The target is a YodC family protein from Aeromonas.

Target sequence: MSNYSVGDVVRLKSGGPMMTVTGRNYDNNCVCAWFDQMKEFSAIYPDAALYSEAQVQAQVQAQAERDREEMRRLSASLNDY

The binder is an antibody Fv, numbered sequentially along each chain, with the starting sequence: VH: EVQLVESGGGLVQPGGSLRLSCAASGFTFSSSMIHWVRQAPGKGLEWVASINLYNGNTYYADSVKGRFTISADTSKNTAYLQMNSLRAEDTAVYYCARSSSYYTWGPKFDYWGQGTLVTVSS VL: DIQMTQSPSSLSASVGDRVTITCRASQSILNFLAWYQQKPGKAPKLLIYSASTLESGVPSRFSGSRSGTDFTLTISSLQPEDFATYYCQQSLGTPPSFSTFGQGTKVEIK

A model of the two together, with the target as the first chain:
């Protein structure tokens, strides 16, 4: 069972640009494409090397929530003095 | 040095069988793909079959599916093409070629053998 | 099914000429295209992969480029050893064919 379908937006777990899954090859690896300044780039990656767009956004969202809670705690501490 | 040597070609009647060998040396066989590509006399190149030696997956052109079987013996660094139910249109020089099993930028056939001739004639 | 159409089928040229060979894919193959050179009685030799990357040991007079599904092999100044047949190859590795070759372009001495 494949984790990604054609049209899904993914990124390498190590970082880099968001990429679109355009298909799968015979070894069932994702054929990925992206653009940089109107140039099309492509590469083939296994599913295990990729995060979904939702996974990336969830990680960003969780960090933003933690940052806001830390600022609230710091603000409360300063107001007591 | 990387070498690929094909053998097993010859003259065979239609409906007959032949097994080709591709003996490899000078590279890590188990992290490679091996490909069979044929060329009919005076014609262009036609991909026939491939095996990914890292994961064991095999692939066949529609023209040979069900008649040809690609395999390998990693202890002998040798790939094979078993050709059954041969037809006149299978007459060609058969090359073996390699690529890496790791192909982020797409497979490239960077080393080729010198070919072995298969003639299917009634 | 991905078809690769080369043009021209043959050409005649002189030493020193600039030679251009084109290959068109019937659908997107992204950058997964290679070029091969084959001399009579010999196996093909890889020149370019990933559309424009020169294989190690290949002279810099060879170059490759892409515009959409159109791919070009250029020999900037033809040498005597360049008279051969040239093939493009898609190697996207997707069904129904792992790889498809163009029909070839024969470069002959004028």
């Amino acid at each position: 069972m494949s984790n990604y379908s054609v049209g899904d937006v993914v990124r390498l777990k190590s970082g880099g640009p968001m990429m679109t899954v355009t298909g799968r090859n015979y070894d069932n690896n994702c054929v990925c494409a992206w653009f940089d300044q109107m140039k099309e780039f492509s590469a083939i990656y296994p599913d295990a090397a990729l995060y979904s767009e939702a996974q990336v956004q969830a990680q960003v969202q969780a960090q933003a929530e933690r940052d806001r809670e830390e600022m609230r705690r710091l603000s409360a501490s300063l107001n007591d003095y | 040095e990387v070498q690929l040597v094909e053998s097993g070609g010859g003259l065979v009647q239609p409906g007959g069988s032949l097994r080709l060998s591709c003996a490899a040396s000078g590279f890590t066989f188990s992290s490679s793909m091996i490909h069979w590509v044929r060329q009919a006399p005076g014609k262009g190149l036609e991909w026939v079959a491939s095996i990914n030696l890292y994961n064991g997956n095999t692939y066949y052109a529609d023209s040979v599916k069900g008649r040809f079987t690609i395999s390998a013996d990693t202890s002998k660094n040798t790939a094979y093409l078993q050709m059954n139910s041969l037809r006149a249109e299978d007459t060609a020089v058969y090359y073996c070629a390699r690529s890496s099993s790791y192909y982020t930028w797409g497979p490239k056939f960077d080393y080729w053998g010198q070919g072995t001739l298969v003639t299917v004639s009634s | 099914d991905i078809q690769m159409t080369q043009s021209p089928s043959s050409l005649s040229a002189s030493v020193g000429d600039r030679v251009t060979i084109t290959c068109r894919a019937s659908q997107s193959i992204l950058n997964f295209l290679a070029w091969y050179q084959q001399k009579p009685g010999k196996a093909p030799k890889l020149l370019i992969y990933s559309a424009s990357t020169l294989e190690s040991g290949v002279p810099s007079r060879f170059s490759g480029s892409r515009s959409g599904t159109d791919f070009t092999l250029t020999i900037s100044s033809l040498q005597p050893e360049d008279f051969a047949t040239y093939y493009c190859q898609q190697s996207l590795g997707t069904p129904p064919s792992f790889s498809t070759f163009g029909q070839g372009t024969k470069v002959e001495i004028k």

The site considered here comprises target strand residues T22, R24, N25, N29, V31, E40 and S42 to Y45, together with loop residues Y26, D27 and P46. All structures and changes in binding are computed from modelled interfaces, not measured. Each step is compared with the baseline, the best design so far, and substitutions are carried forward only where stated.

## Step 1

With heavy Y103→F/G106→L and light F98→L, the binder is predicted to associate less readily than the starting design. These substitutions remove a hydroxyl and add bulk in CDR-H3, and remove an aromatic ring from CDR-L3. Neither design is placed reliably on the target, so contacts cannot explain the difference.

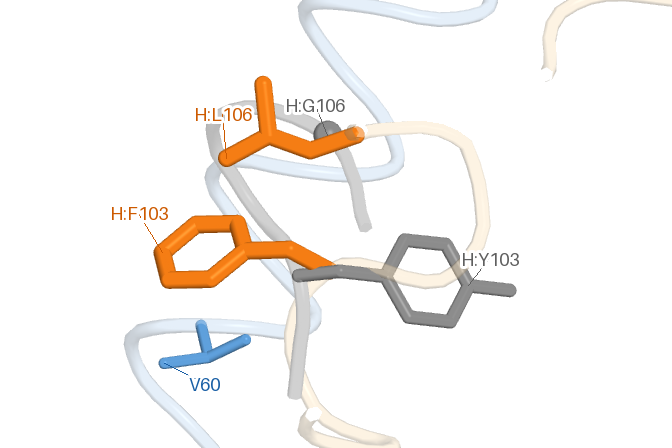
Heavy Y103→F/G106→L near target V60, with the old binder overlaid on the new pose; old side chains are gray, new ones orange and target residues blue. Each close-up shows one of several predicted models, with close polar atoms joined by dashes; only those that persist from model to model count as bonds in the text.

## Step 2

Computationally, the binder carrying heavy N52→H and light L30→I/G93→Q binds less favorably than the baseline. An imidazole enters CDR-H2, a branch point shifts in CDR-L1 and CDR-L3 loses a flexible glycine. The binding mode remains uncertain, leaving the cause open.

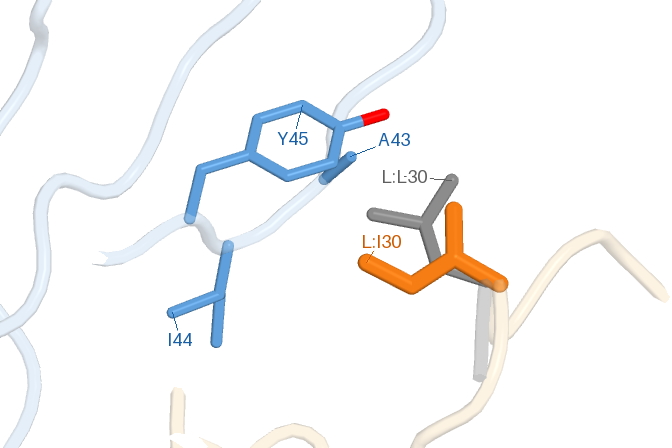
Light L30→I near target A43, I44 and Y45, with the old binder overlaid on the new pose.

## Step 3

Heavy W105→S/P107→L boosts predicted affinity and becomes the baseline. A credible pose emerges, although neither new CDR-H3 residue contacts the target consistently. Removing a bulky indole and a rigid proline may let the loop adopt a more suitable shape.

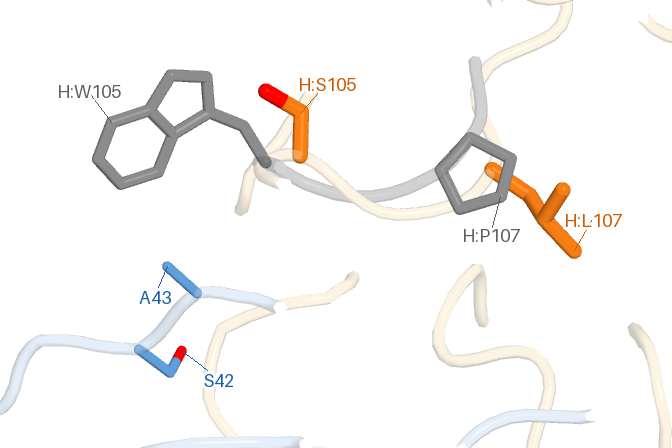
Heavy W105→S/P107→L with target S42 and A43.

## Step 4

The heavy N55→I/Y103→R variant is expected to associate far less readily than the baseline. Heavy N55 in CDR-H2 hydrogen-bonds to target D27, and heavy Y103 rests against target I44. The variant has no reliable pose, plausibly because it offers hydrocarbon to a carboxylate and charge to a hydrophobic residue.

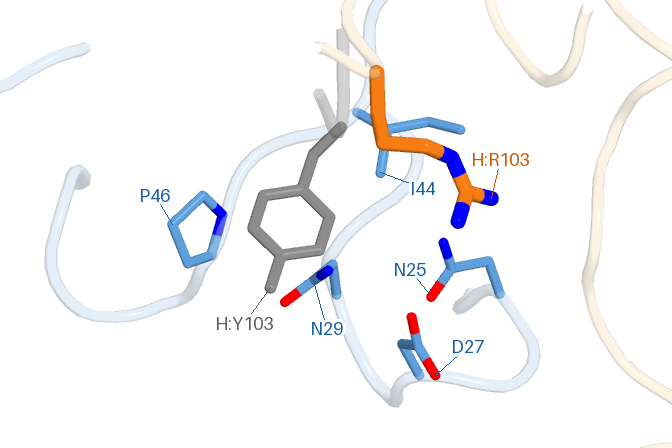
Heavy Y103→R overlaid on the earlier pose, near target D27, N29 and I44.

## Step 5

With heavy Y102→F, the modelled binder performs comparably to the baseline, which is kept. Neither ring at this CDR-H3 position makes a persistent target contact, so the hydroxyl appears dispensable in this background.

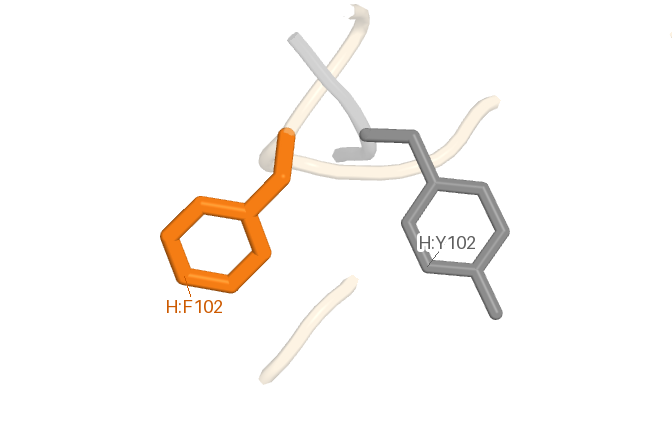
Heavy Y102→F, with no target residue close enough to draw.

## Step 6

Light L30→N/F32→L severely compromises predicted affinity. In the baseline CDR-L1, light L30 lies against target A33 and S42, while light F32 covers target S42 to I44. A polar amide and a smaller aliphatic group probably cover this strand poorly, and the pose becomes uncertain.

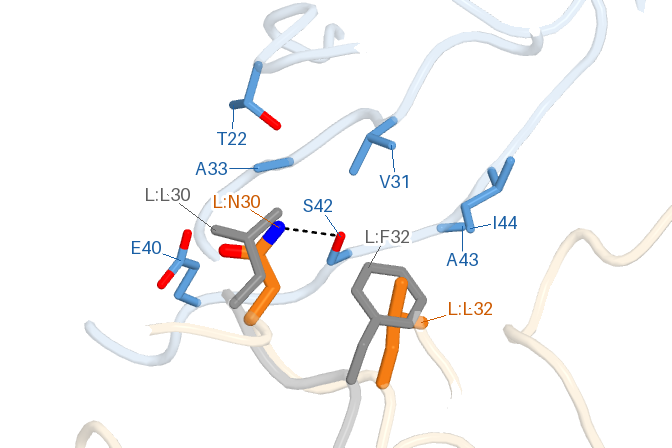
Light L30→N/F32→L with target A33, S42, A43 and I44.

## Step 7

With light P95→M/F98→Y, the binder is predicted to associate less readily. In the baseline CDR-L3, light P95 grazes target R24 and Y26, and light F98 packs against Y26. The variant cannot be placed confidently; a looser backbone or the added hydroxyl could be responsible.

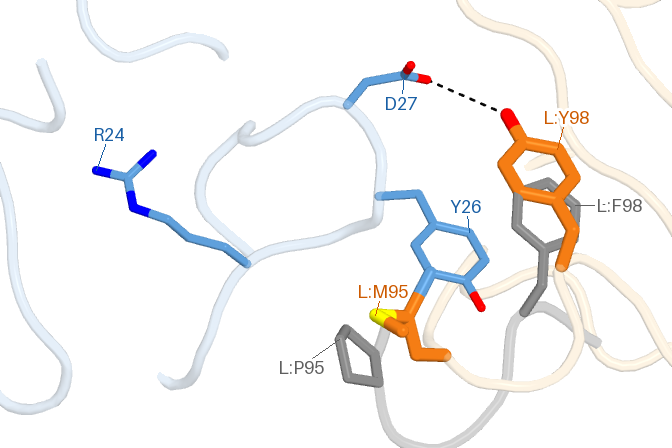
Light P95→M/F98→Y with target R24, Y26 and D27.

## Step 8

The binder carrying light P95→E alone is computed to bind less favorably. Glutamate might seem suited to nearby target R24, yet the proline's glancing contacts give way to an uncertain pose. This suggests that its backbone constraint matters more than a complementary charge.

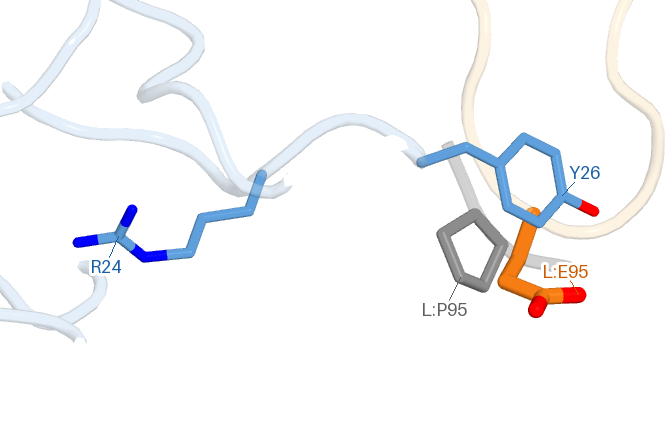
Light P95→E with target R24 and Y26.

## Step 9

Heavy T104→K with light T53→S/S99→P raises predicted affinity, and all three are retained. Heavy K104 keeps the threonine's packing against target Y45 and adds a backbone-to-backbone hydrogen bond with target I44, which heavy Y103 no longer touches. Light P99 brings a nonpolar ring against target Y26, where serine made no lasting contact. Light position 53, in CDR-L2, stays out of the interface. Either new contact could contribute to the gain.

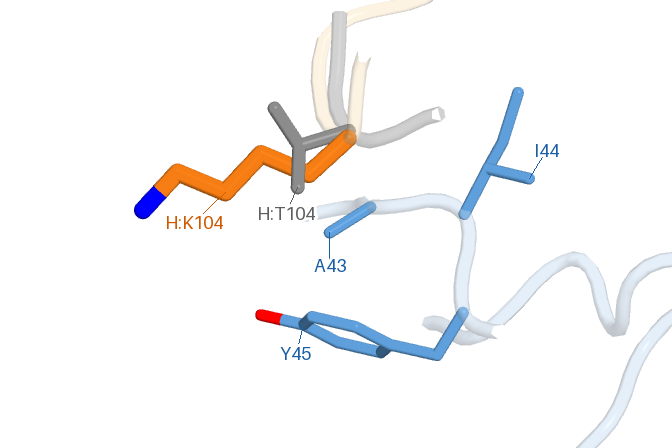
Heavy T104→K with target A43, I44 and Y45.

## Step 10

On this baseline, the heavy Y102→F variant is expected to associate less readily. Heavy Y102 now hydrogen-bonds to the backbone of target I44 and packs against I44 and P46. Phenylalanine loses all of this, suggesting that the hydroxyl anchors the ring. A substitution that is neutral in step 5 thus becomes costly once the residue joins the interface.

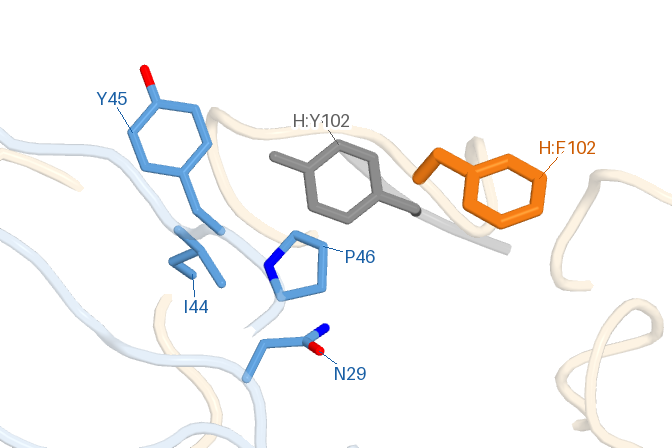
Heavy Y102→F with target N29, I44, Y45 and P46.

## Step 11

Computationally, the binder carrying heavy N57→K and light F98→L binds less favorably. Lysine turns a CDR-H2 hydrogen bond with target D27 into a salt bridge, leucine still meets target Y26, and heavy Y103 gains contacts with target D27, N29 and I44. These contacts do not explain the decline, though the shorter amide or the aromatic ring may fit better.

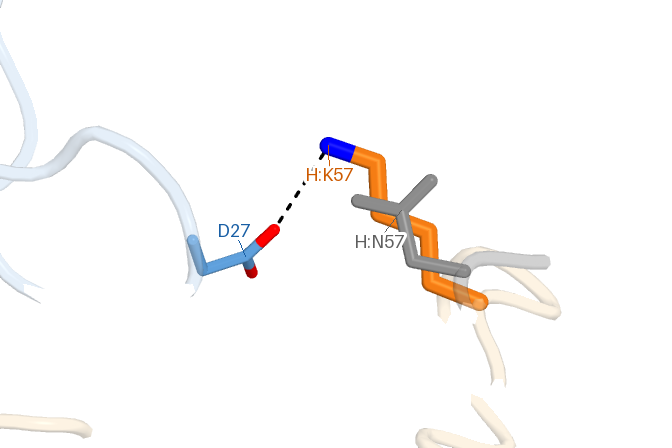
Heavy N57→K with target D27.

## Step 12

Light P96→D greatly boosts predicted affinity and enters the baseline. Neither residue contacts the target steadily, but the surrounding CDR-L3 contacts shift. Light L92 gains packing against target I44, light P95 moves from target Y26 to R24, and light G93 loses its backbone hydrogen bond with target Y26. The benefit is probably indirect, perhaps because replacing the second of two consecutive prolines lets the loop settle differently.

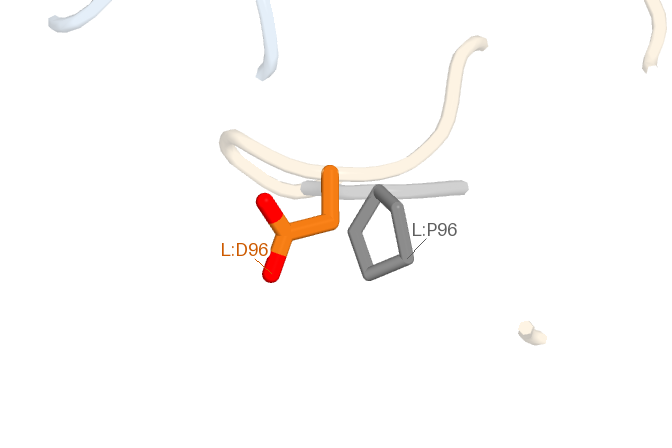
Light P96→D, with no target residue close enough to draw.

## Step 13

With heavy G106→A and light F32→W, the binder is predicted to associate far less readily. Tryptophan still covers target S42 to I44 and adds a hydrogen bond to S42, while alanine loses the glycine's faint contact with I44. Heavy Y102 gives up its hydrogen bond and packing as heavy Y103 meets target Y45 and P46. Added bulk at either position may displace CDR-H3.

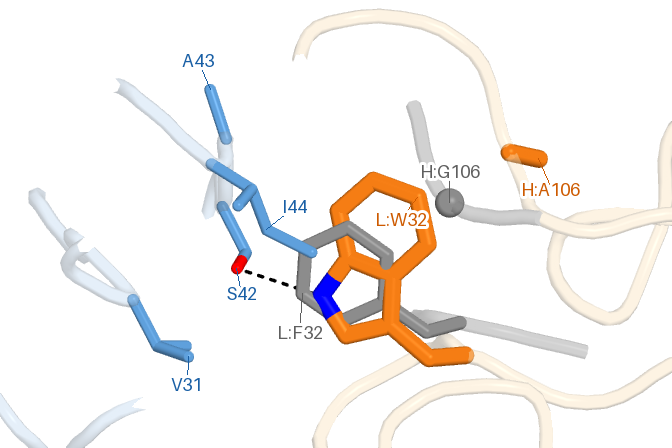
Heavy G106→A and light F32→W with target V31 and S42 to I44.

## Step 14

The binder carrying heavy K104→T and light G93→A/P99→A is computed to bind much less favorably. Threonine keeps the backbone bond to target I44, so that bond does not require lysine. Light A93 gains a backbone bond with target Y26, but light A99 loses the proline's packing there. Heavy N57 and Y102 also release target D27 and I44, respectively, suggesting a disturbance that spreads across the interface.

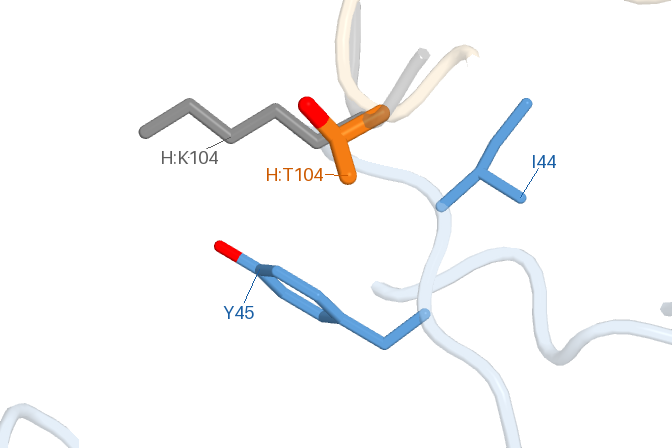
Heavy K104→T with target I44 and Y45.

## Step 15

Heavy L107→F with light F32→G sharply lowers predicted affinity, and no dependable pose remains. Heavy L107 by now packs against target Y26, where phenylalanine may be too large. Glycine removes the ring covering target S42 to I44, a loss that echoes step 6.

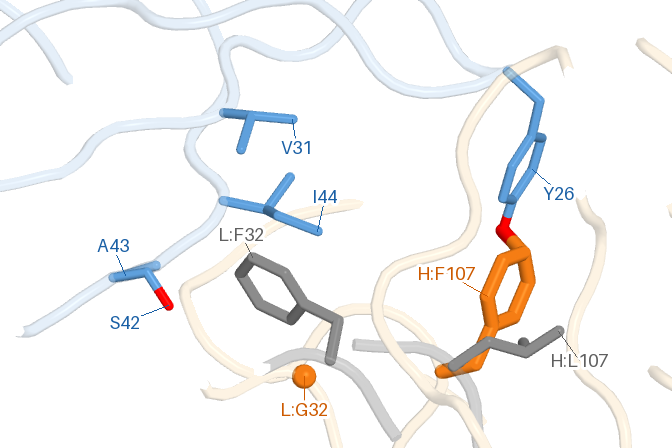
Heavy L107→F and light F32→G with target Y26, V31 and S42 to I44.

## Step 16

With heavy Y59→W and light F32→M/P95→F, the binder is expected to associate less readily. In CDR-H2, tryptophan packs against target Y26 and D27 but trades the tyrosine's hydrogen bond to D27 for one to the Y26 backbone. Light M32 preserves the strand contacts, and light F95 replaces packing against target R24 with a backbone bond. Loss of the hydroxyl, the flat ring or the proline constraint could each matter.

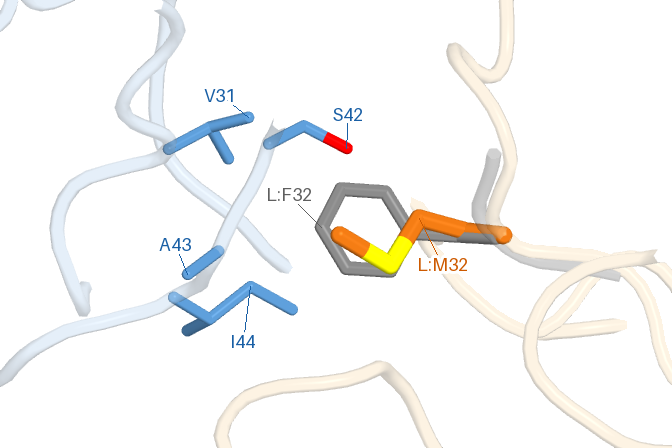
Light F32→M with target V31 and S42 to I44.

## Step 17

Computationally, the binder carrying light S97→L binds less favorably. Both residues only brush target Y26, so the contacts offer no explanation. A small polar side chain may better suit this part of CDR-L3.

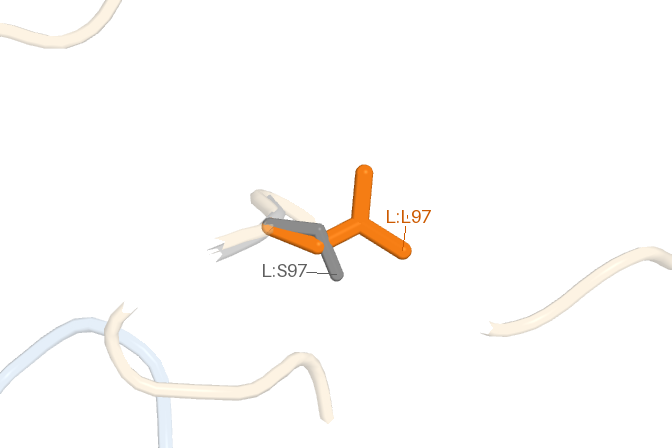
Light S97→L, with no target residue close enough to draw.

## The resulting interface

The best design is that of step 12, combining heavy T104→K/W105→S/P107→L with light T53→S/P96→D/S99→P. It is predicted to bind far better than the starting design, and its interface is modelled with moderate confidence.

Final sequence: VH: EVQLVESGGGLVQPGGSLRLSCAASGFTFSSSMIHWVRQAPGKGLEWVASINLYNGNTYYADSVKGRFTISADTSKNTAYLQMNSLRAEDTAVYYCARSSSYYKSGLKFDYWGQGTLVTVSS VL: DIQMTQSPSSLSASVGDRVTITCRASQSILNFLAWYQQKPGKAPKLLIYSASSLESGVPSRFSGSRSGTDFTLTISSLQPEDFATYYCQQSLGTPDSFPTFGQGTKVEIK

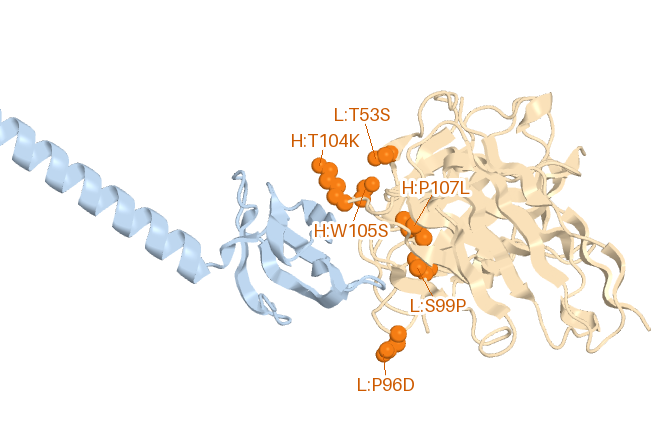
The final complex, with the target pale blue, the binder pale orange and side chains that differ from the start as orange spheres.

The predictions favor a binder that engages three features of the target. Target Y26 is met by nonpolar and aromatic side chains from heavy M33, Y59 and L107 and light F98 and P99, while light T94 bonds to its backbone. Target D27 takes neutral hydrogen-bond donors: heavy N52, N55, N57 and Y59. Target S42 to P46 is covered by light L30, F32 and L92 and heavy Y102 and K104, with the tyrosine hydroxyl and the lysine's backbone bonding to the target I44 backbone. Light framework R66 adds a salt bridge to target E40.

Single substitutions support tyrosine at heavy 102 and proline, aspartate and serine at light 95, 96 and 97. Combined substitutions suggest, less firmly, keeping phenylalanine at light 32, small residues at heavy 105 and 106, and the asparagines facing target D27. The predictions disfavor gaining a hydrogen bond or salt bridge at the expense of these existing contacts and the loop shapes that appear to support them.